# Fitting a minibinder to a GatB/YqeY domain-containing protein

A leucine surrounded by lysines and an arginine marks this helical site on the target, a GatB/YqeY domain-containing protein. It offers a greasy patch in an otherwise strongly charged surface.

Target sequence: MKIQELKRLVLVNKKVNKERSQALAAVLKQVESKTVGVKYDEKDEEKIVLGSFKKELKEQLQSKDMGAPYSKEVISLCEQVIEELSPKTLSKEQTEFEVRRFVNENPDAKMGQVMGYLKQTFGDTVDMQLAQKVVKSVLN

The starting design, a helical minibinder of 84 residues: SSEGEFLAEVLEEAFAIMELAKLLLSPEEYRELWEEMLEIIRPIFHEHDEASEEEMEEDMEDLRRYLREDLEEHRREAEEAERQ

Computed backbone of the complex, before any changes:
């Protein structure tokens, strides 16, 4: 999610859910504190936005734990957006499917070649510990 | 509400049109198109928005602020493209 997209979501949500719009605006304020008048690498823009959702969630949960004022709406929004934007790992079933497909196309493949393929193709979306177990099972 | 959902769709469509227009228009032509878009949006909000007149004025001002920020970004992108 880029900064301009977050700004548009604030404006659009004003028409359907004012509480959600206010929660998004709170996160946008955190993003702007890190970016307005500060040079940052444009490649990091989406990381800054995601990090601001994580920071807001952490602050809300800390307030809740301390018995200070907090918002259930902000917590729920941040949890939802973090889940949607965070890299997802393949399930065991999806990992097994991809491993079996690669091995079928490459019958002489060894553990390192299969693990290299998974890392190159899926990057951080593959659980490498799970993948190692799956590959060992398929190759045996 | 269905009225709120309609207004949200109007805004989303306007934003999508303007993102495409950045590829085709100079910053000044882009600014002019945004001003025309706001003139289209204002009566739609007036007719369909359940908000008070004060809230609608605030929403229109927020859209104008977004335009100023969005136009500034388009100018920076246009300048960078010329240097490359």
């Amino acid at each position: 999610m880029k900064i301009q997209e977050l700004k548009r979501l604030v404006l659009v949500n004003k028409k359907v859910n004012k509480e959600r719009s206010q929660a998004l605006a709170a996160v946008l304020k955190q993003v702007e504190s890190k970016t307005v008048g500060v040079k940052y690498d444009e490649k990091d823009e989406e990381k800054i936005v995601l990090g601001s959702f994580k920071k807001e969630l952490k602050e809300q949960l800390q307030s809740k734990d301390m018995g200070a004022p907090y918002s259930k709406e902000v917590i729920s929004l941040c949890e939802q957006v973090i889940e949607e934007l965070s890299p997802k790992t393949l399930s065991k079933e999806q990992t097994e499917f991809e491993v079996r497909r690669f091995v079928n196309e490459n019958p002489d493949a060894k553990m390192g070649q299969v693990m290299g393929y998974l890392k190159q193709t899926f990057g951080d979306t593959v659980d490498m510990q799970l993948a190692q177990k799956v590959v060992k099972s398929v190759l045996n | 509400s269905s009225e709120g959902e309609f207004l949200a769709e109007v805004l989303e469509e306007a934003f999508a049109i303007m993102e495409l227009a950045k590829l085709l228009l100079s910053p000044e032509e882009y600014r002019e198109l945004w001003e025309e878009m706001l003139e289209i949006i204002r009566p739609i909000f007036h007719e369909h928005d359940e908000a008070s007149e004060e809230e609608m004025e605030e929403d229109m001002e927020d859209l104008r602020r977004y335009l100023r920020e969005d136009l500034e970004e388009h100018r920076r992108e246009a300048e960078e493209a010329e240097r490359q």

Every verdict on binding comes from a prediction of the interface, so structures and outcomes alike are computed rather than measured. Each mutant is made from, and compared with, the best design so far, called the reference. Substitutions are always in the binder.

## 1. A81E

Binder A81, near the end of helix 3, makes no steady contact with the target. Should A81E be avoided?

Prediction: Not necessarily; its computed effect is neutral. The glutamate also stays clear of the target, which probably explains why the added charge matters so little. The starting design remains the reference.

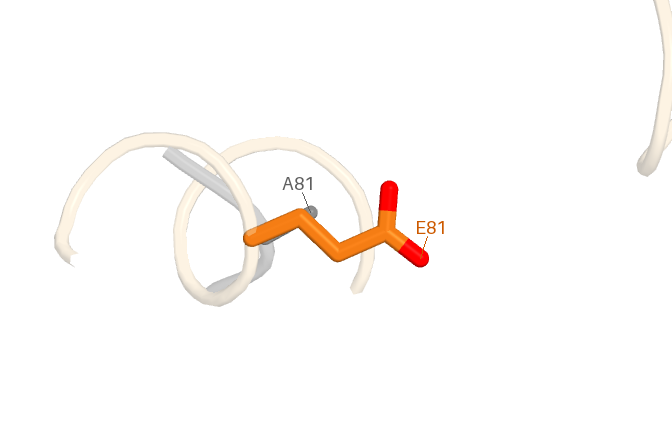
A81E, with the old side chain gray and the new one orange; target residues are blue in close-ups, but none is near enough to appear here. Dashes in these pictures mark polar contacts in a single prediction; the text goes by what most predictions agree on, which may be fewer bonds.

## 2. E13M

Binder E13 lies in helix 1 without engaging the target. Does E13M make the association less stable?

Prediction: No, modelled stability is about the same. Methionine finds no partner either, although other positions on this helix line the interface. The substitution is not kept.

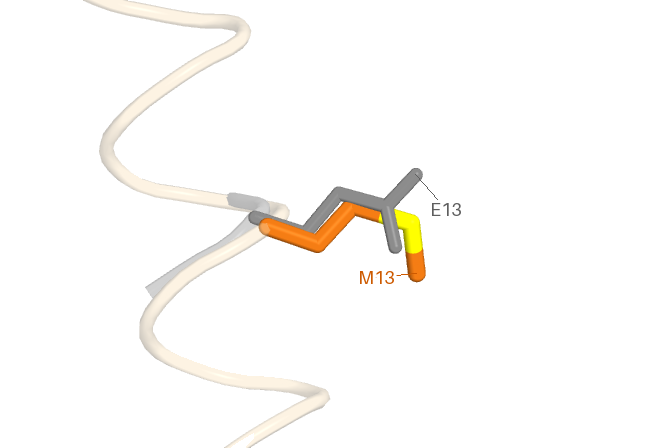
E13M, with no target residue close enough to draw.

## 3. F15L

Binder F15, in helix 1, rests against target R8, L11 and V12. What happens to binding if F15L is introduced?

Prediction: Expected binding decreases sharply, and F15 stays. The mutant cannot be placed reliably on the target, so its contacts cannot be read. Leucine is still hydrophobic, which suggests that this patch needs the size or flat face of the aromatic ring.

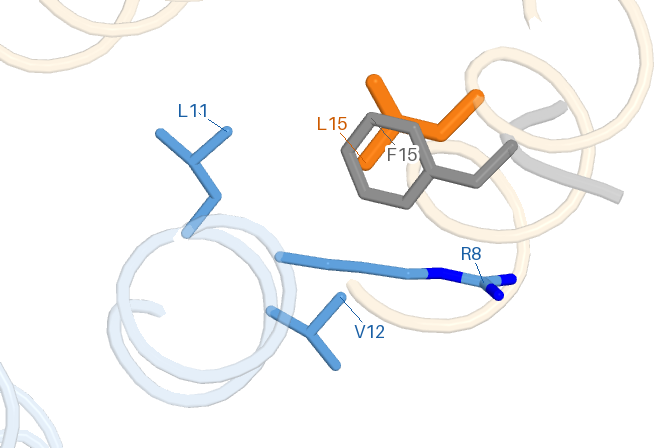
F15L beside target R8, L11 and V12.

## 4. W34A/I41V

Binder W34 and I41 belong to helix 2, and neither holds a contact with the target. Does W34A/I41V tend to improve or spoil binding?

Prediction: It tends to improve predicted binding, and this mutant becomes the reference. Neither smaller side chain engages the target, but contacts shift elsewhere. Binder D59 now leans on target K14, while binder D62 trades its salt bridge with K14 for packing against target L11. Binder Y66 leaves that leucine and gains a backbone hydrogen bond with target Q4.

The helices may settle differently with less bulk between them, but the contacts do not establish a cause, and neither substitution can be credited alone.

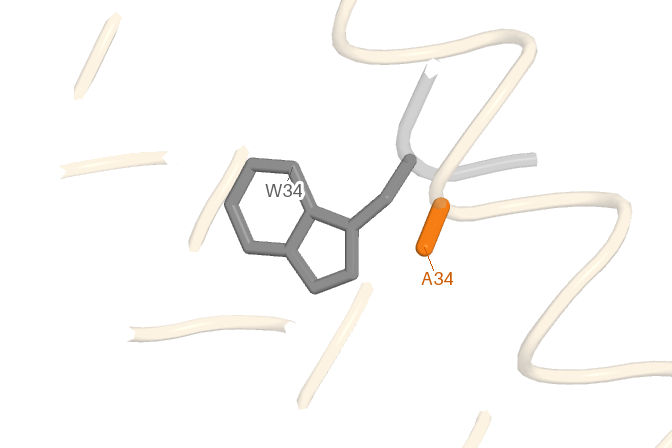
W34A, with no target residue near enough to show.

## 5. E69L

Binder E69, in helix 3, forms a salt bridge with target K7. What is the impact of E69L on binding strength?

Prediction: Computed binding strength decreases greatly, so E69 is retained. Leucine only grazes K7, and binder D59 no longer packs against target K14. The likely cost is the lost carboxylate, since a hydrocarbon cannot balance the lysine's positive charge.

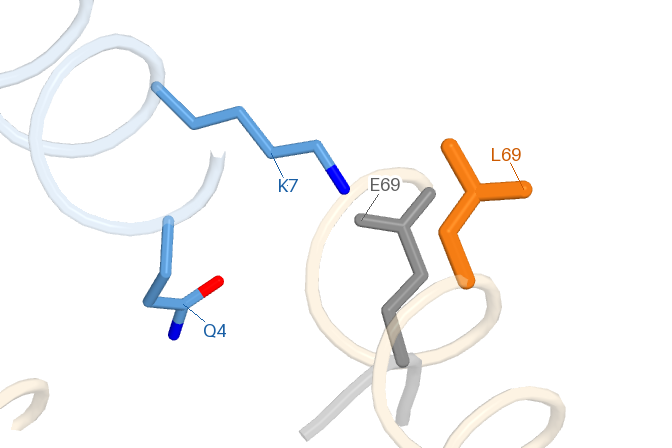
E69L with target Q4 and K7.

## 6. E12I/P43A

Binder E12, in helix 1, lies against target V12, while P43 in binder helix 2 has no steady target partner. How does E12I/P43A bind compared with the reference?

Prediction: It is expected to bind much as the reference does, and is not kept. I12 preserves the V12 contact, and A43 stays off the target. Binder D62 regains its salt bridge with target K14, while binder D59 loses its packing there and binder Y66 its backbone hydrogen bond with target Q4. These shifts may roughly cancel.

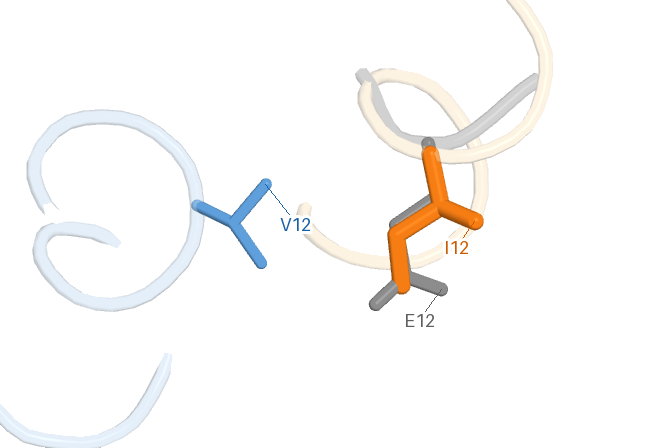
E12I next to target V12.

## 7. G4W

Binder G4, early in helix 1, just brushes target K15 and V16. Should G4W be avoided?

Prediction: Yes, predicted binding drops steeply, and the glycine stays. No trustworthy arrangement of the complex emerges. Glycine has only a hydrogen for a side chain, and the bulky indole of tryptophan may simply not fit where the chains approach each other.

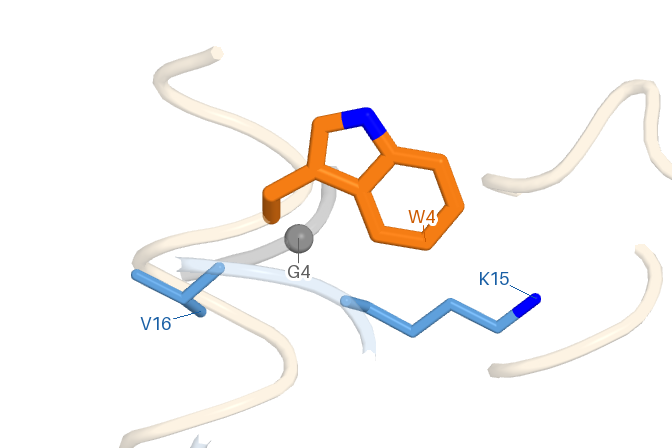
G4W near target K15 and V16.

## 8. G4Y/D62I

Binder G4 skims target K15 and V16, and binder D62, in helix 3, rests on target L11. Does G4Y/D62I make the association less stable?

Prediction: Yes, the modelled association becomes less stable, and neither substitution is kept. Y4 meets target K15, and I62 reaches target K7, L11 and L28. Binder A8 gains packing with target V16, and binder I44 a backbone hydrogen bond with K15. However, binder L11 and F45 both lose K15, and the salt bridge to target R8 passes from binder E19 to E12.

A large residue at position 4 may disturb the packing around K15, which would agree with G4W, but the effect of D62I cannot be separated out.

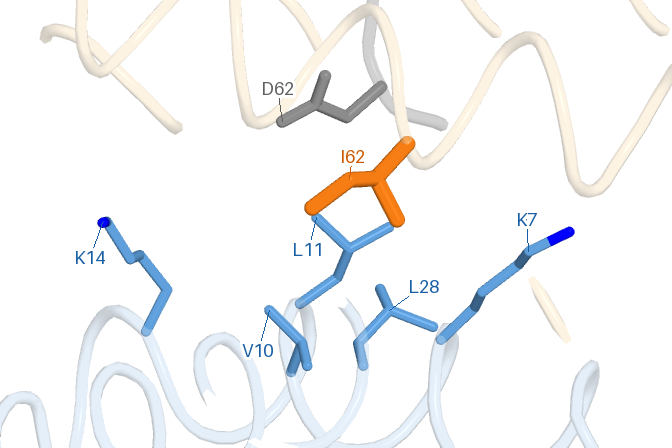
D62I among target K7, V10, L11, K14 and L28.

## 9. A34Y/E73R

Binder A34, in helix 2, has no steady target contact. Nor at this stage does E73 in helix 3, although it hydrogen-bonds to target Q4 in the starting design. What happens to binding with A34Y/E73R?

Prediction: Computed binding decreases, and the reference stands. R73 forms salt bridges with target E42 and E45, Y34 finds no partner, and binder Y66 replaces D62 against target L11. The contacts do not explain the decline. Restored bulk at position 34 could be responsible, as could the arginine, since exposed salt bridges often contribute little.

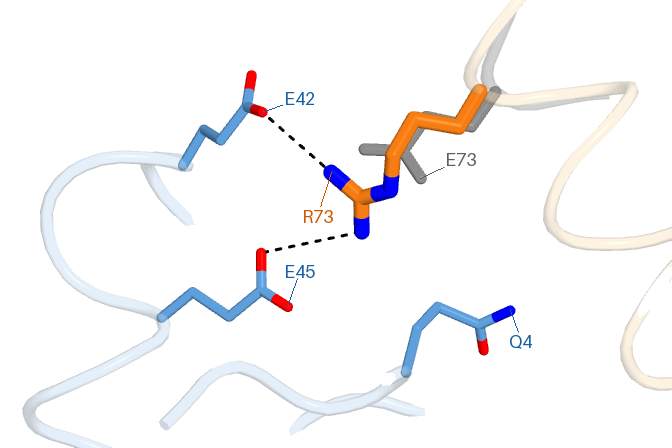
E73R with target Q4, E42 and E45.

## 10. L11I/E69A

The binder's own L11, in helix 1, sits against target V12 and K15, while binder E69 pairs with target K7. Does L11I/E69A tend to improve or spoil binding?

Prediction: It spoils expected binding badly and is discarded. I11 keeps those neighbours and adds target L11, but A69 hardly reaches K7. Binder F15 loses target V12, and binder Y66 its backbone hydrogen bond with target Q4. Target R8 switches its salt bridge from binder E19 to E12, and binder D62 pairs with target K14.

As with E69L, losing the K7 salt bridge is a plausible cause, though the differently branched isoleucine may contribute.

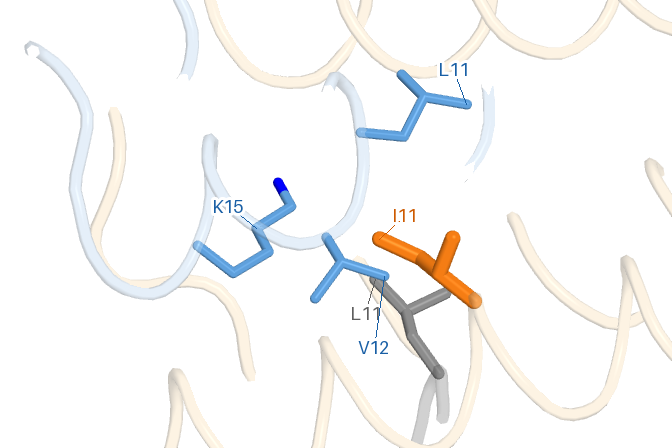
Binder L11I against target L11, V12 and K15.

## 11. E73I

Binder E73, in helix 3, still lacks a steady target partner. What is the impact of E73I on binding strength?

Prediction: Modelled binding strength increases, and E73I joins the reference. Isoleucine nestles against target Q4. Elsewhere, binder E5 gains packing with target V16, and binder R76 forms a salt bridge with target E42. A compact nonpolar side chain can cover the carbon stem of glutamine, and removing a negative charge near target E42 and E45 may also help.

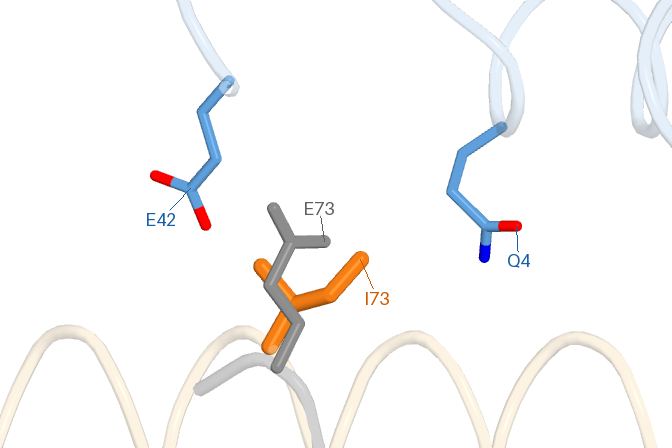
E73I beside target Q4 and E42.

## 12. E5D/F45Y

Binder E5, in helix 1, touches target V16, and binder F45, in helix 2, lies against target K15. How does E5D/F45Y bind compared with the reference?

Prediction: It is expected to bind more weakly and is set aside. The shorter D5 scarcely reaches V16, while Y45 keeps K15. Binder L11 moves from K15 to target L11, and target K14 exchanges packing with binder D59 for a salt bridge with D62. Either the lost reach or the added hydroxyl could be at fault.

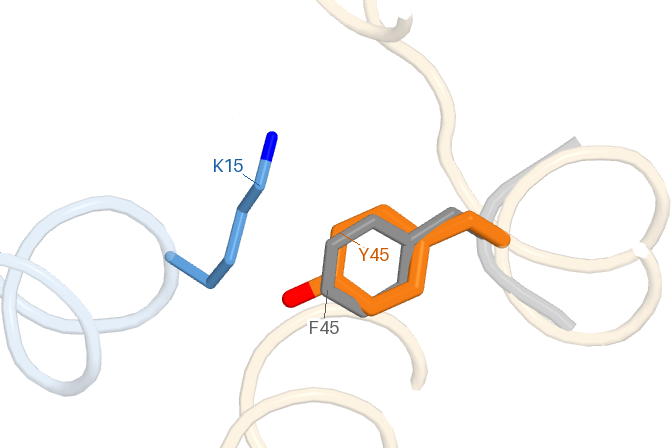
F45Y next to target K15.

## 13. E5V/L11W

In binder helix 1, E5 contacts target V16, and L11 contacts target V12 and K15. Should E5V/L11W be avoided?

Prediction: Yes, computed binding drops, and the reference is unchanged. V5 makes only a glancing contact with V16, and W11 covers target L11 and V12 but not K15. Target K14 again swaps binder D59 packing for a D62 salt bridge. This mutant and the previous one both loosen contacts with V16 and K15, suggesting that these matter, though neither isolates a substitution.

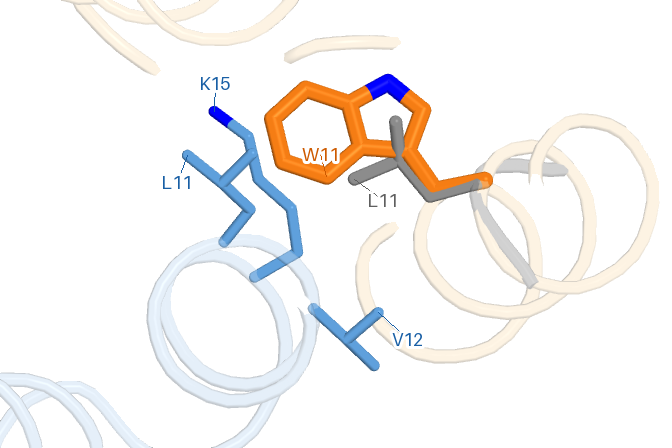
Binder L11W with target L11, V12 and K15.

## 14. E12I

Binder E12, in helix 1, rests on target V12. Does E12I alone make the association less stable?

Prediction: No, predicted stability is about the same, and E12 stays. Isoleucine holds the V12 contact. Binder D62 gains a salt bridge with target K14, while binder E5 loses target V16 and binder Y66 its backbone hydrogen bond with target Q4. Glutamate's carbon stem apparently serves V12 about as well as a fully nonpolar side chain does.

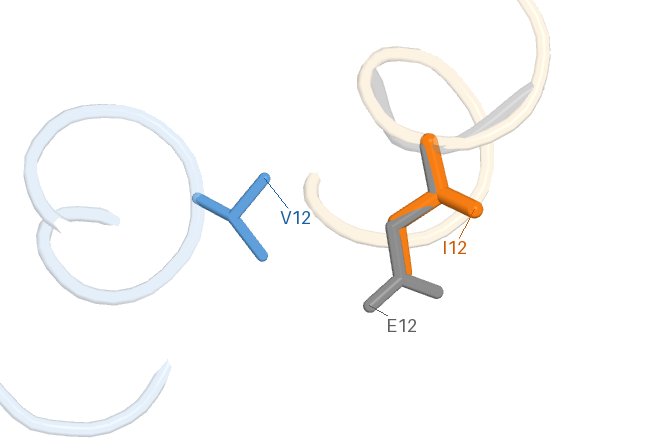
E12I against target V12.

## 15. D62Y

Binder D62, in helix 3, now only brushes target L11. What happens to binding if D62Y is introduced?

Prediction: Expected binding increases, and this mutant becomes the reference. Tyrosine lies across target K7, V10 and L11 and hydrogen-bonds to the backbone of K7. Target L11 loses binder F15 but gains binder L11 and D59, and binder E55 settles against target K14. The ring probably fills space that aspartate leaves open, while its hydroxyl can supply a polar anchor.

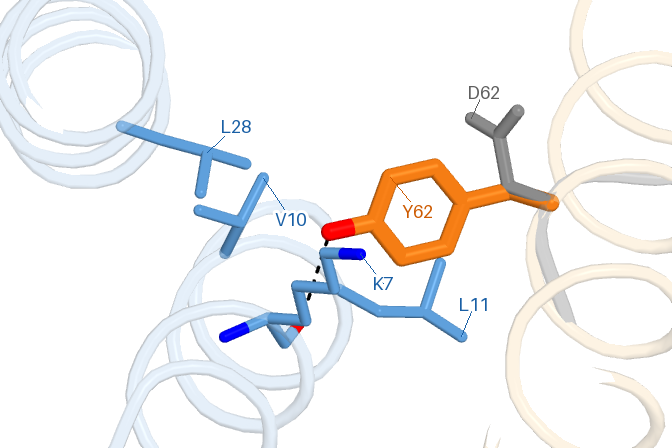
D62Y among target K7, V10, L11 and L28.

## 16. Y62N

Binder Y62 covers target K7, V10 and L11 and hydrogen-bonds to the K7 backbone. Does Y62N tend to improve or spoil binding?

Prediction: It tends to spoil modelled binding, so tyrosine is retained. Asparagine keeps only a faint contact with target L11. That leucine regains binder F15 but loses binder L11, D59 and L63. Since neutral asparagine, like aspartate, falls short of tyrosine, the benefit of Y62 probably comes from its reach and packing more than from the removal of a charge.

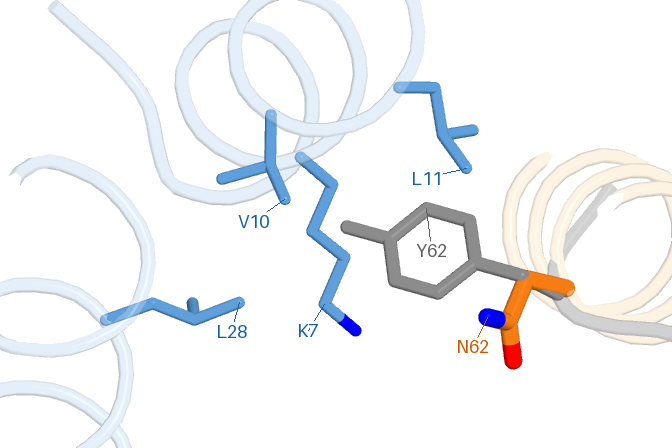
Y62N with target K7, V10, L11 and L28.

## What this target wants from a binder

The best design carries W34A/I41V/D62Y/E73I. It is predicted to bind far better than the starting design, and its interface is modelled with confidence.

Final sequence: SSEGEFLAEVLEEAFAIMELAKLLLSPEEYRELAEEMLEIVRPIFHEHDEASEEEMEEDMEYLRRYLREDLEIHRREAEEAERQ

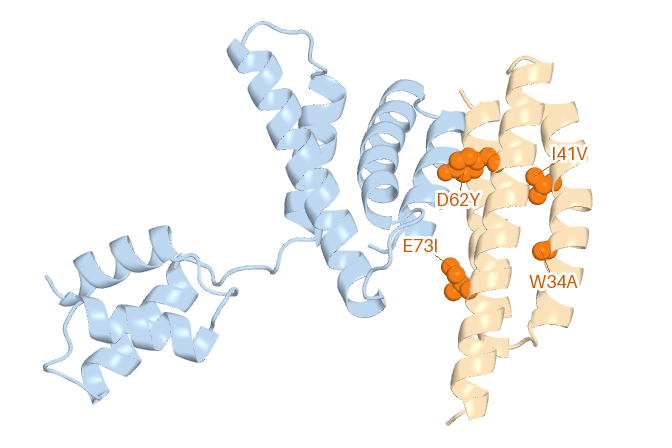
The final complex, with the target pale blue, the binder pale orange and the side chains that differ from the start as orange spheres.

The predictions favor hydrophobic cover over target V10, L11 and V12 and the neighbouring lysine and arginine stems. The clearest evidence is for aromatic rings at binder positions 15 (phenylalanine) and 62 (tyrosine). Binder L7, L11, F45, L63 and Y66 add further packing, and nonpolar I73 is preferred to glutamate beside target Q4.

Around this centre, the predictions favor acidic partners for the target's positive charges, with the strongest support for binder E69 at target K7. Binder E19 also pairs with target R8, D49 with K15, E55 with K18, and D59 with K14 and K15, although these pairs are not tested directly. Away from the interface, the smaller binder residues A34 and V41 are favored as a pair.

The predictions argue against bulk at binder position 4, leucine at 15, a short polar residue at 62 and loss of the charge at 69. Less certainly, they favor leaving binder E5, L11 and F45 alone. The substitutions tried at binder positions 12, 13, 43 and 81 make little computed difference.